# Reviewing a nanobody interface with RsfS

A tryptophan on a β-strand marks this site on ribosomal silencing factor RsfS. The surrounding surface includes acidic side chains on the strands and aromatic and aliphatic ones on the helices.

Target sequence: MNLKQQLAAVTDIIEELKGEDIVTLKVLDQSADIEAIVIATGRSTQHTRGIANNVKIEAKRLGMKVVGIEGTETGHWILVDLAEVVVHVMSAKTREFYKLEKLWTGADEAEDSAPIKDNNA

Starting nanobody (VHH) sequence: QLQLVESGGGLVQPGGSLRLSCEASGFSISRYYMGWYRQAPGKQRELVAFIVNERITYYADSVKGRFTISRDNAKNTVYLQMNSLRPEDTAIYYCAAFDRSLPEPEPYWGKGTPVTVSS

A model of the two together, with the target as the first chain:
């Protein structure tokens, strides 16, 4: 499978299981052979496990390489390593707290002081 | 009780280099996702570099090609090699450990090490 087919397969599996806020990022790798990252949110630890386990199982069935899966014990942040594609399935709280996807959007949120309001009333 | 201690920060000229270290105690870093965050005055804390395992490292676009995260499991230490430093890299740098096996998702934070890049 080429990268496009792998991403479509992974995304379809996540959507089938009602994973939320799916983000796909193509990455330029300086020190690994990763081509893309997929981030999705599960509504509960059981939901994140279900998504991640199904991604692993279906990826293997489709002939993708499955390097490993990590984080299933608690289900707050699960990584499925498919060699060229790395899938992160996270609770909403964990995803908001760690802001992993902001690495590639170039977004520091600017928290400069709000513009000083003119008090000409 | 988990502890993270950062070191190696300081004052450096633009174009210079620093190597930050984060020594962990109370746990093996090989079982954790490890990250470096930074917080500049008036800004939110941002993720700079992230190491998942021996295979997977991620970098913010703003530091890609200049910064390298690595770890030494024998020394239980995570490093951030920072090259070609710019004034906008000025911040307090924090090490974080993410225990993917615990029910509480909150990371363990270090105390931070300040980095100033100034002419």

All structures and outcomes here are computed from a structural model, so they are plausible but have not been measured. Residues are numbered sequentially along each chain, not by an antibody scheme. Each candidate is made from, and compared with, the best design so far, called the baseline.

## CDR2 at the acidic strands

N53D replaces the binder's Asn53, which hydrogen-bonds to target Glu70. If you make this substitution, predicted binding goes up, and the candidate becomes the baseline.

Asp53 lies near the like charges of target Glu70 and Asp81, so its own contacts do not explain the gain. The pose shifts: binder Tyr33 and Phe50 reach target Tyr98, and binder Val52 moves from target Leu79 to Trp77. This repacking may outweigh the repulsion.

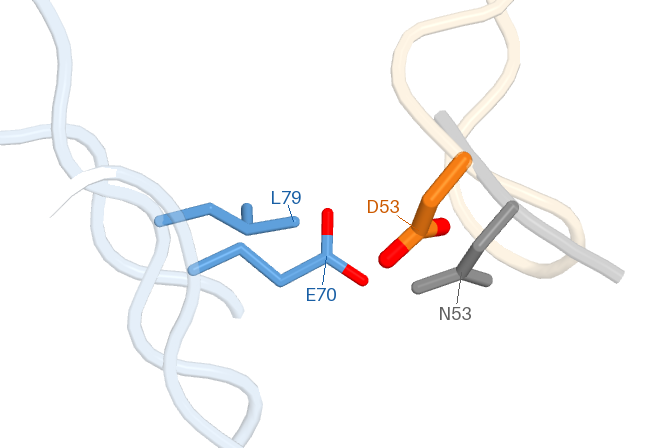
N53D near target Glu70 and Leu79, with the old side chain gray, the new one orange and target residues blue. The close-ups each come from a single predicted structure, whose polar contacts are dashed; the discussion ignores those that don't recur across predictions.

## The CDRs around the target's tryptophan and helix

P103Y changes a CDR3 proline that rests against target His76 and hydrogen-bonds through its backbone to target Thr94. Predicted affinity is sharply down. The variant cannot be placed reliably, perhaps because the loop needs proline's constrained backbone.

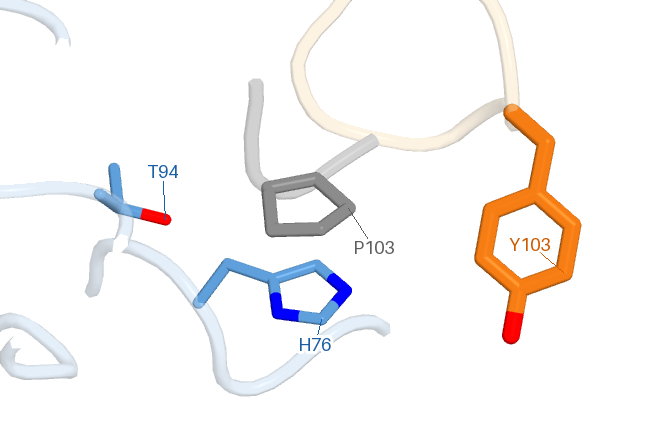
P103Y laid onto the baseline pose, beside target His76 and Thr94.

R100T replaces the CDR3 arginine that forms a salt bridge with target Glu70. Modelled binding trails the baseline's by a wide margin. In a shifted pose, Thr100 meets target Trp77 and makes a backbone hydrogen bond to target Thr74, which apparently cannot make up for the lost charge pair.

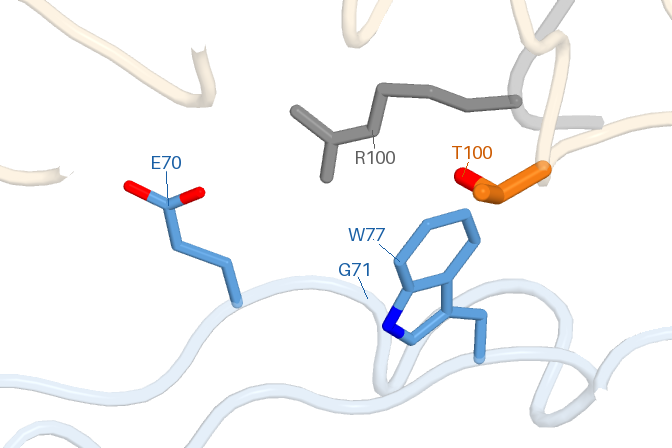
R100T with target Glu70, Gly71 and Trp77.

E104S alters a CDR3 glutamate lying against target Lys93 and Phe97. The binder's predicted grip is greatly loosened. No dependable pose emerges, so the cause is uncertain, though an acidic side chain may suit the nearby lysine.

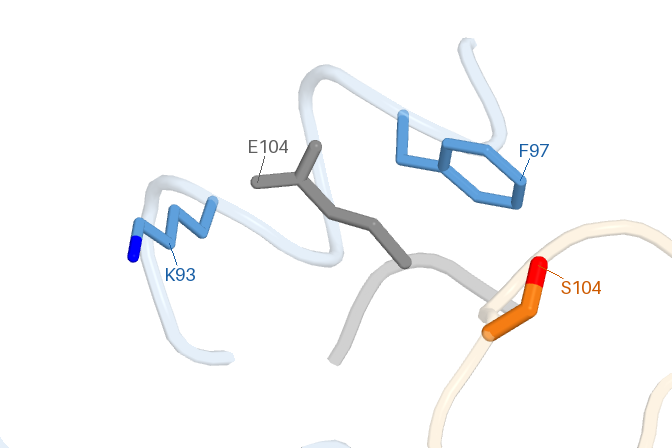
E104S laid onto the baseline pose, beside target Lys93 and Phe97.

Y33F removes the hydroxyl from a CDR1 tyrosine that contacts target Trp77 and Tyr98. The computed effect on binding is strongly negative. Phe33 keeps both partners, so the hydroxyl seems to matter in a way the contacts do not reveal.

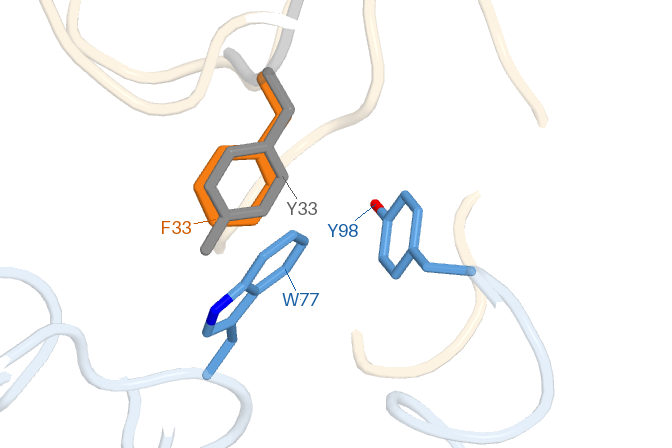
Y33F with target Trp77 and Tyr98.

P103L puts leucine in place of the CDR3 proline next to target His76 and Thr94. If you make this change, expected binding falls steeply. As with tyrosine, the pose is uncertain, which suggests that hydrophobic bulk cannot stand in for proline's shape.

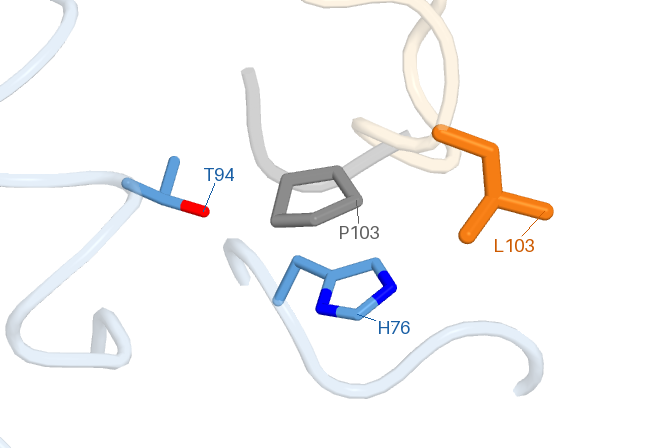
P103L laid onto the baseline pose, near target His76 and Thr94.

R55Q replaces a CDR2 arginine that pairs with target Asp81 and hydrogen-bonds to the backbone of target Ala83. The affinity prediction is far lower. Gln55 loses both interactions and only grazes target Ile34, so this acidic edge probably needs arginine's charge and reach.

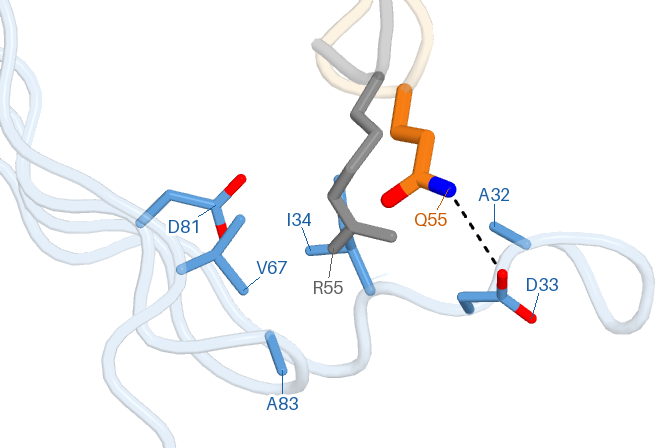
R55Q among target Asp33, Ile34, Asp81 and Ala83.

E104W exchanges the CDR3 glutamate beside target Lys93 and Phe97 for tryptophan. Predicted binding falls far short of the baseline's, and the variant has no trustworthy placement. Small and large neutral replacements both fare poorly, hinting that the charge matters.

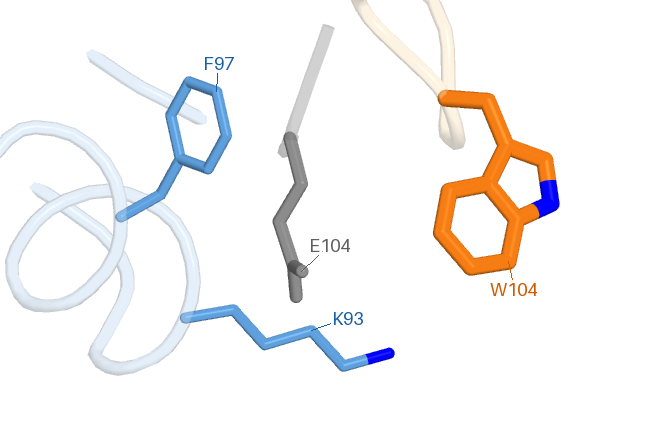
E104W laid onto the baseline pose, near target Lys93 and Phe97.

D99Y alters a CDR3 aspartate that makes no lasting contact with the target. The modelled grip becomes much weaker. There is no reliable pose to explain this, although Asp99 might support the loop's own conformation.

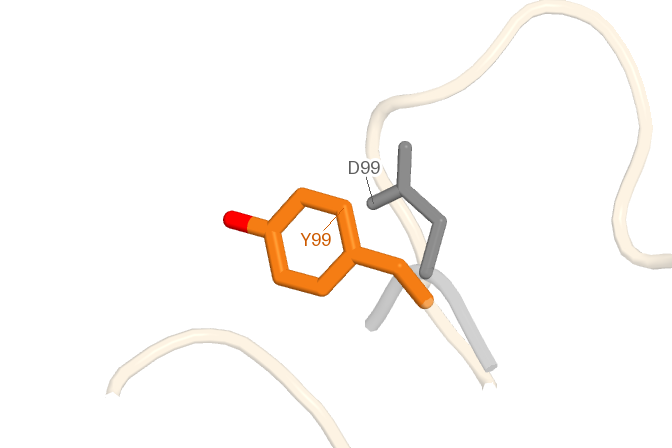
D99Y laid onto the baseline pose, with no target residue close enough to draw.

## The target's aromatic patch

F50M replaces a CDR2 phenylalanine set against target Trp77 and Tyr98. The predicted effect on binding is negative, so the baseline still carries only N53D.

Met50 keeps both partners and adds target Leu100, but the pose shifts. New contacts include a salt bridge from binder Glu104 to target Lys93, while binder Tyr33 leaves target Tyr98 and binder Pro103 loses its bond to target Thr94. A rigid ring may seat the binder better than a flexible chain.

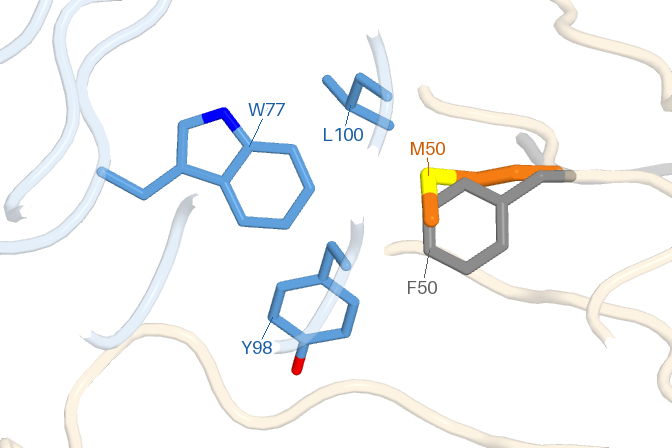
F50M with target Trp77, Tyr98 and Leu100.

P107Y changes a CDR3 proline that has no consistent target contact in the baseline. If you make this substitution, predicted binding rises, and N53D/P107Y becomes the baseline.

Tyr107 lies against target Phe97 and Tyr98 and hydrogen-bonds to the Phe97 backbone. The pose also adjusts, bringing binder Asp61 and target Leu103 into a backbone hydrogen bond. Tyrosine likely suits this patch because it offers both a broad ring and a polar group.

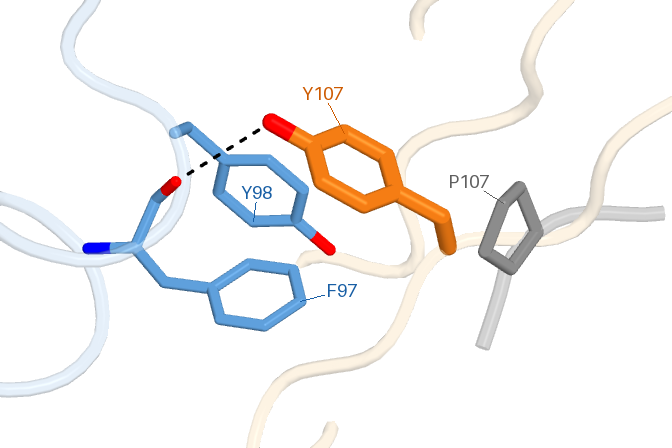
P107Y with target Phe97 and Tyr98.

F98L/L102D/E106D falls within CDR3. Binder Phe98 contacts target Trp77 and Tyr98, binder Leu102 brushes target His76 and Thr94, and the backbone of binder Glu106 hydrogen-bonds to target Tyr98. Computed affinity is down.

Leu98 and Asp102 keep the same partners, while Asp106 loses the hydrogen bond. That loss or the smaller side chain at binder position 98 could be responsible, but the effects cannot be separated.

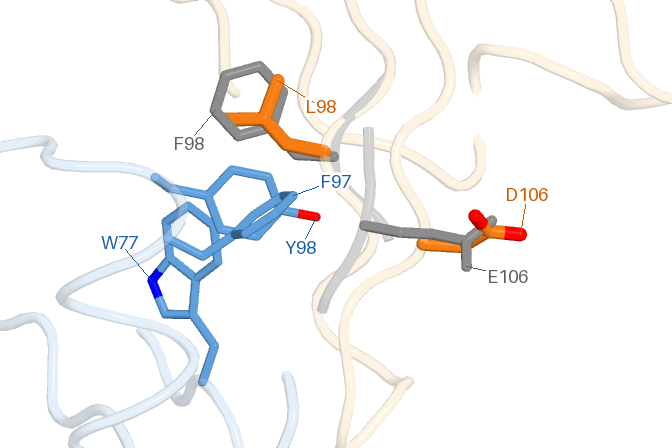
F98L and E106D with target Trp77, Phe97 and Tyr98.

## Target Glu70 and the surrounding surface

R100T is now made in the N53D/P107Y baseline, where binder Arg100 pairs with target Glu70 and leans on target Trp77. Predicted binding lags far behind the baseline's. Thr100 offers only a backbone hydrogen bond to target Thr74. The same result in both backgrounds supports a role for the salt bridge.

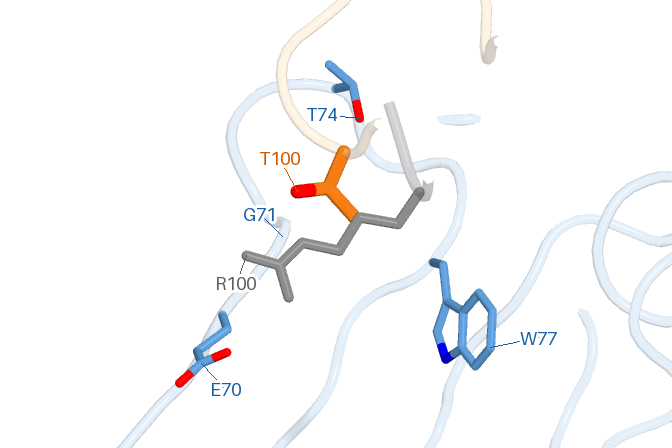
R100T with target Glu70, Gly71, Thr74 and Trp77.

Y33M alters the CDR1 tyrosine, which now touches target Glu70 and Trp77. The expected grip is loosened. Met33 retains only Trp77, and binder Phe98 loses contact with that tryptophan. Read alongside Y33F, this suggests that hydrophobic contact alone does not reproduce what tyrosine provides.

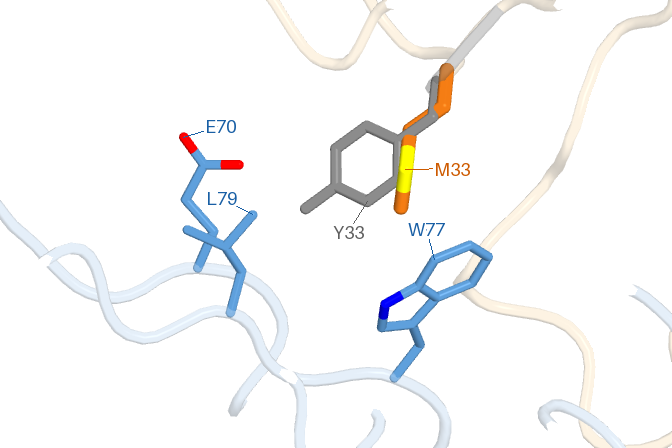
Y33M with target Glu70, Trp77 and Leu79.

D53N/E106D/Y107P changes binder Asp53 near target Glu70, binder Glu106 with its backbone bond to target Tyr98, and binder Tyr107 against target Phe97 and Tyr98. The modelled effect on binding is strongly negative.

Asn53 regains its hydrogen bond to Glu70, but Asp106 disengages and Pro107 keeps only its packing against Phe97. The weaker CDR3 contact is a plausible cause, consistent with the result for P107Y alone.

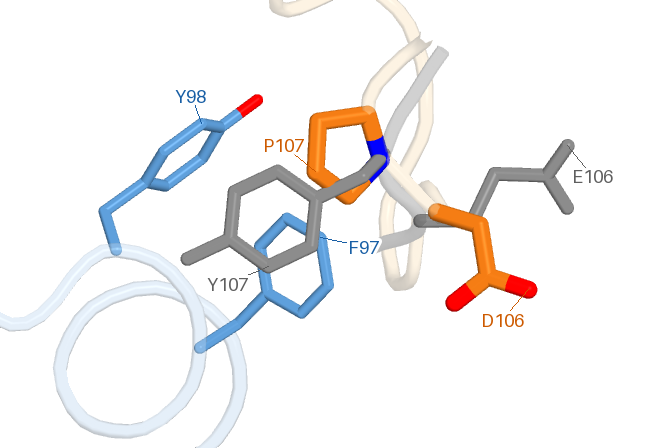
Y107P and E106D with target Phe97 and Tyr98.

Y33V/R100F/S101N replaces binder Tyr33 and Arg100, which both engage target Glu70 and Trp77, and binder Ser101, which sits against target Thr74. If you make these substitutions, predicted binding drops sharply.

Val33 and Asn101 make only glancing contact. Phe100 still reaches Glu70 and Trp77 but cannot form a salt bridge. The losses echo the single substitutions at binder positions 33 and 100, though each one's share is unknown.

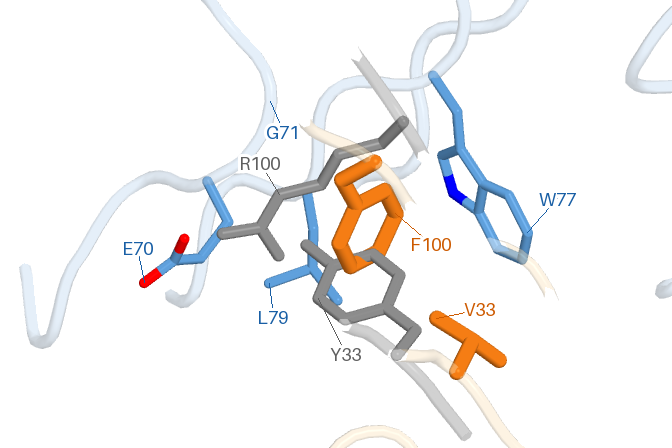
R100F and Y33V with target Glu70, Gly71, Trp77 and Leu79.

## CDR2 across the target's strands

V52L/D53N/L102S changes binder Val52, which contacts target Leu79, binder Asp53, near target Glu70, and binder Leu102, which skims target His76 and Thr94. Predicted affinity is up, and all three substitutions enter the baseline.

Leu52 reaches target Trp77 and His88, Asn53 hydrogen-bonds to target Glu70, and the Ser102 backbone bonds to target Thr74. The pose shifts, bringing binder framework residue Tyr37 onto target Tyr98. Fuller packing and relief of charge repulsion may both help, but no substitution can be credited alone.

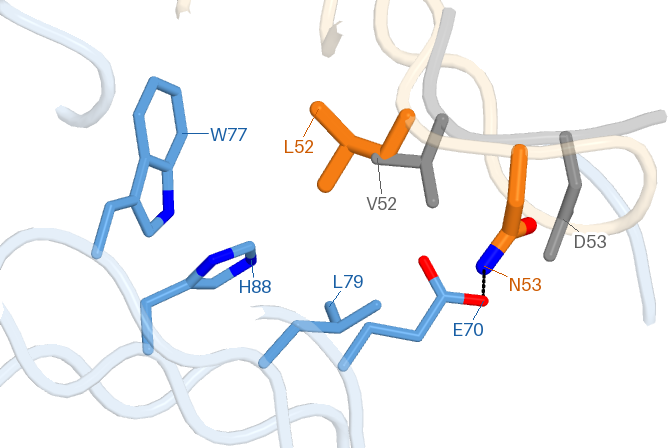
V52L and D53N with target Glu70, Trp77, Leu79 and His88.

N53S/Y58D/R100K replaces binder Asn53 and Arg100, both partners of target Glu70, along with CDR2 Tyr58. That tyrosine hydrogen-bonds to target His88 and nestles among target Ile37, Leu100, Leu103 and Trp104. Computed binding trails far behind the baseline's.

Ser53 scarcely reaches Glu70, Lys100 preserves the salt bridge, and Asp58 contacts only Trp104. Trading a ring for a short acid in a hydrophobic pocket is a likely cost, although it is not tested alone.

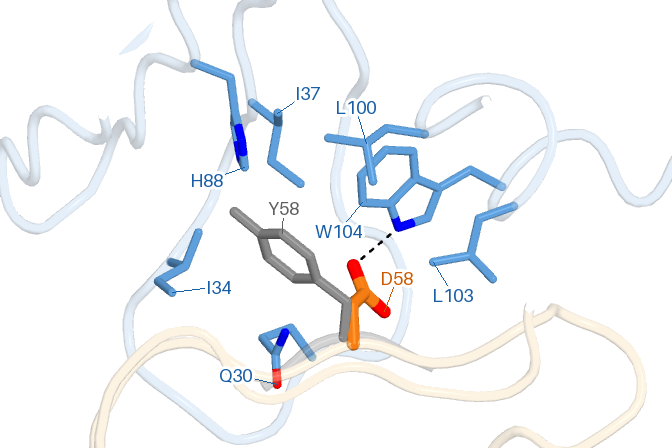
Y58D among target Ile37, His88, Leu100, Leu103 and Trp104.

## The whole interface

The best design carries V52L/L102S/P107Y, with binder position 53 back at its starting asparagine. Its predicted binding is far better than that of the starting design, and its interface is modelled with confidence.

Final sequence: QLQLVESGGGLVQPGGSLRLSCEASGFSISRYYMGWYRQAPGKQRELVAFILNERITYYADSVKGRFTISRDNAKNTVYLQMNSLRPEDTAIYYCAAFDRSSPEPEYYWGKGTPVTVSS

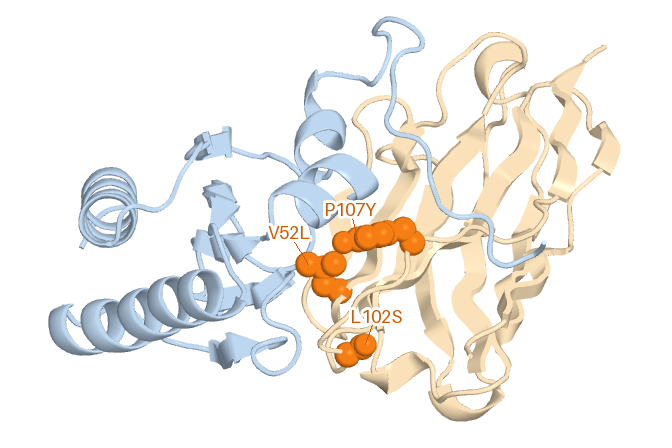
The final complex, with the target pale blue, the binder pale orange and the side chains that differ from the start as orange spheres.

The predictions favor a binder that covers target Trp77 and Tyr98 with aromatic side chains, here Tyr33, Phe50 and Phe98, with Leu52 alongside. They also favor tyrosine at binder position 107, against target Phe97 and Tyr98, and probably Tyr58 in the pocket by target His88. Support for binder Leu52, Tyr58, Phe98 and Ser102 comes only from combined substitutions.

At the target's acidic residues, the predictions favor long, positive side chains: binder Arg55 for target Asp81 and binder Arg100 for target Glu70. Binder position 53 appears to take aspartate or asparagine, depending on the rest of the design.

They argue against neutralizing those arginines, removing the hydroxyl of binder Tyr33 or shrinking the interface aromatics. They also favor keeping Asp99, Pro103 and Glu104 in CDR3, where every replacement tried leaves the pose uncertain and predicted binding much weaker.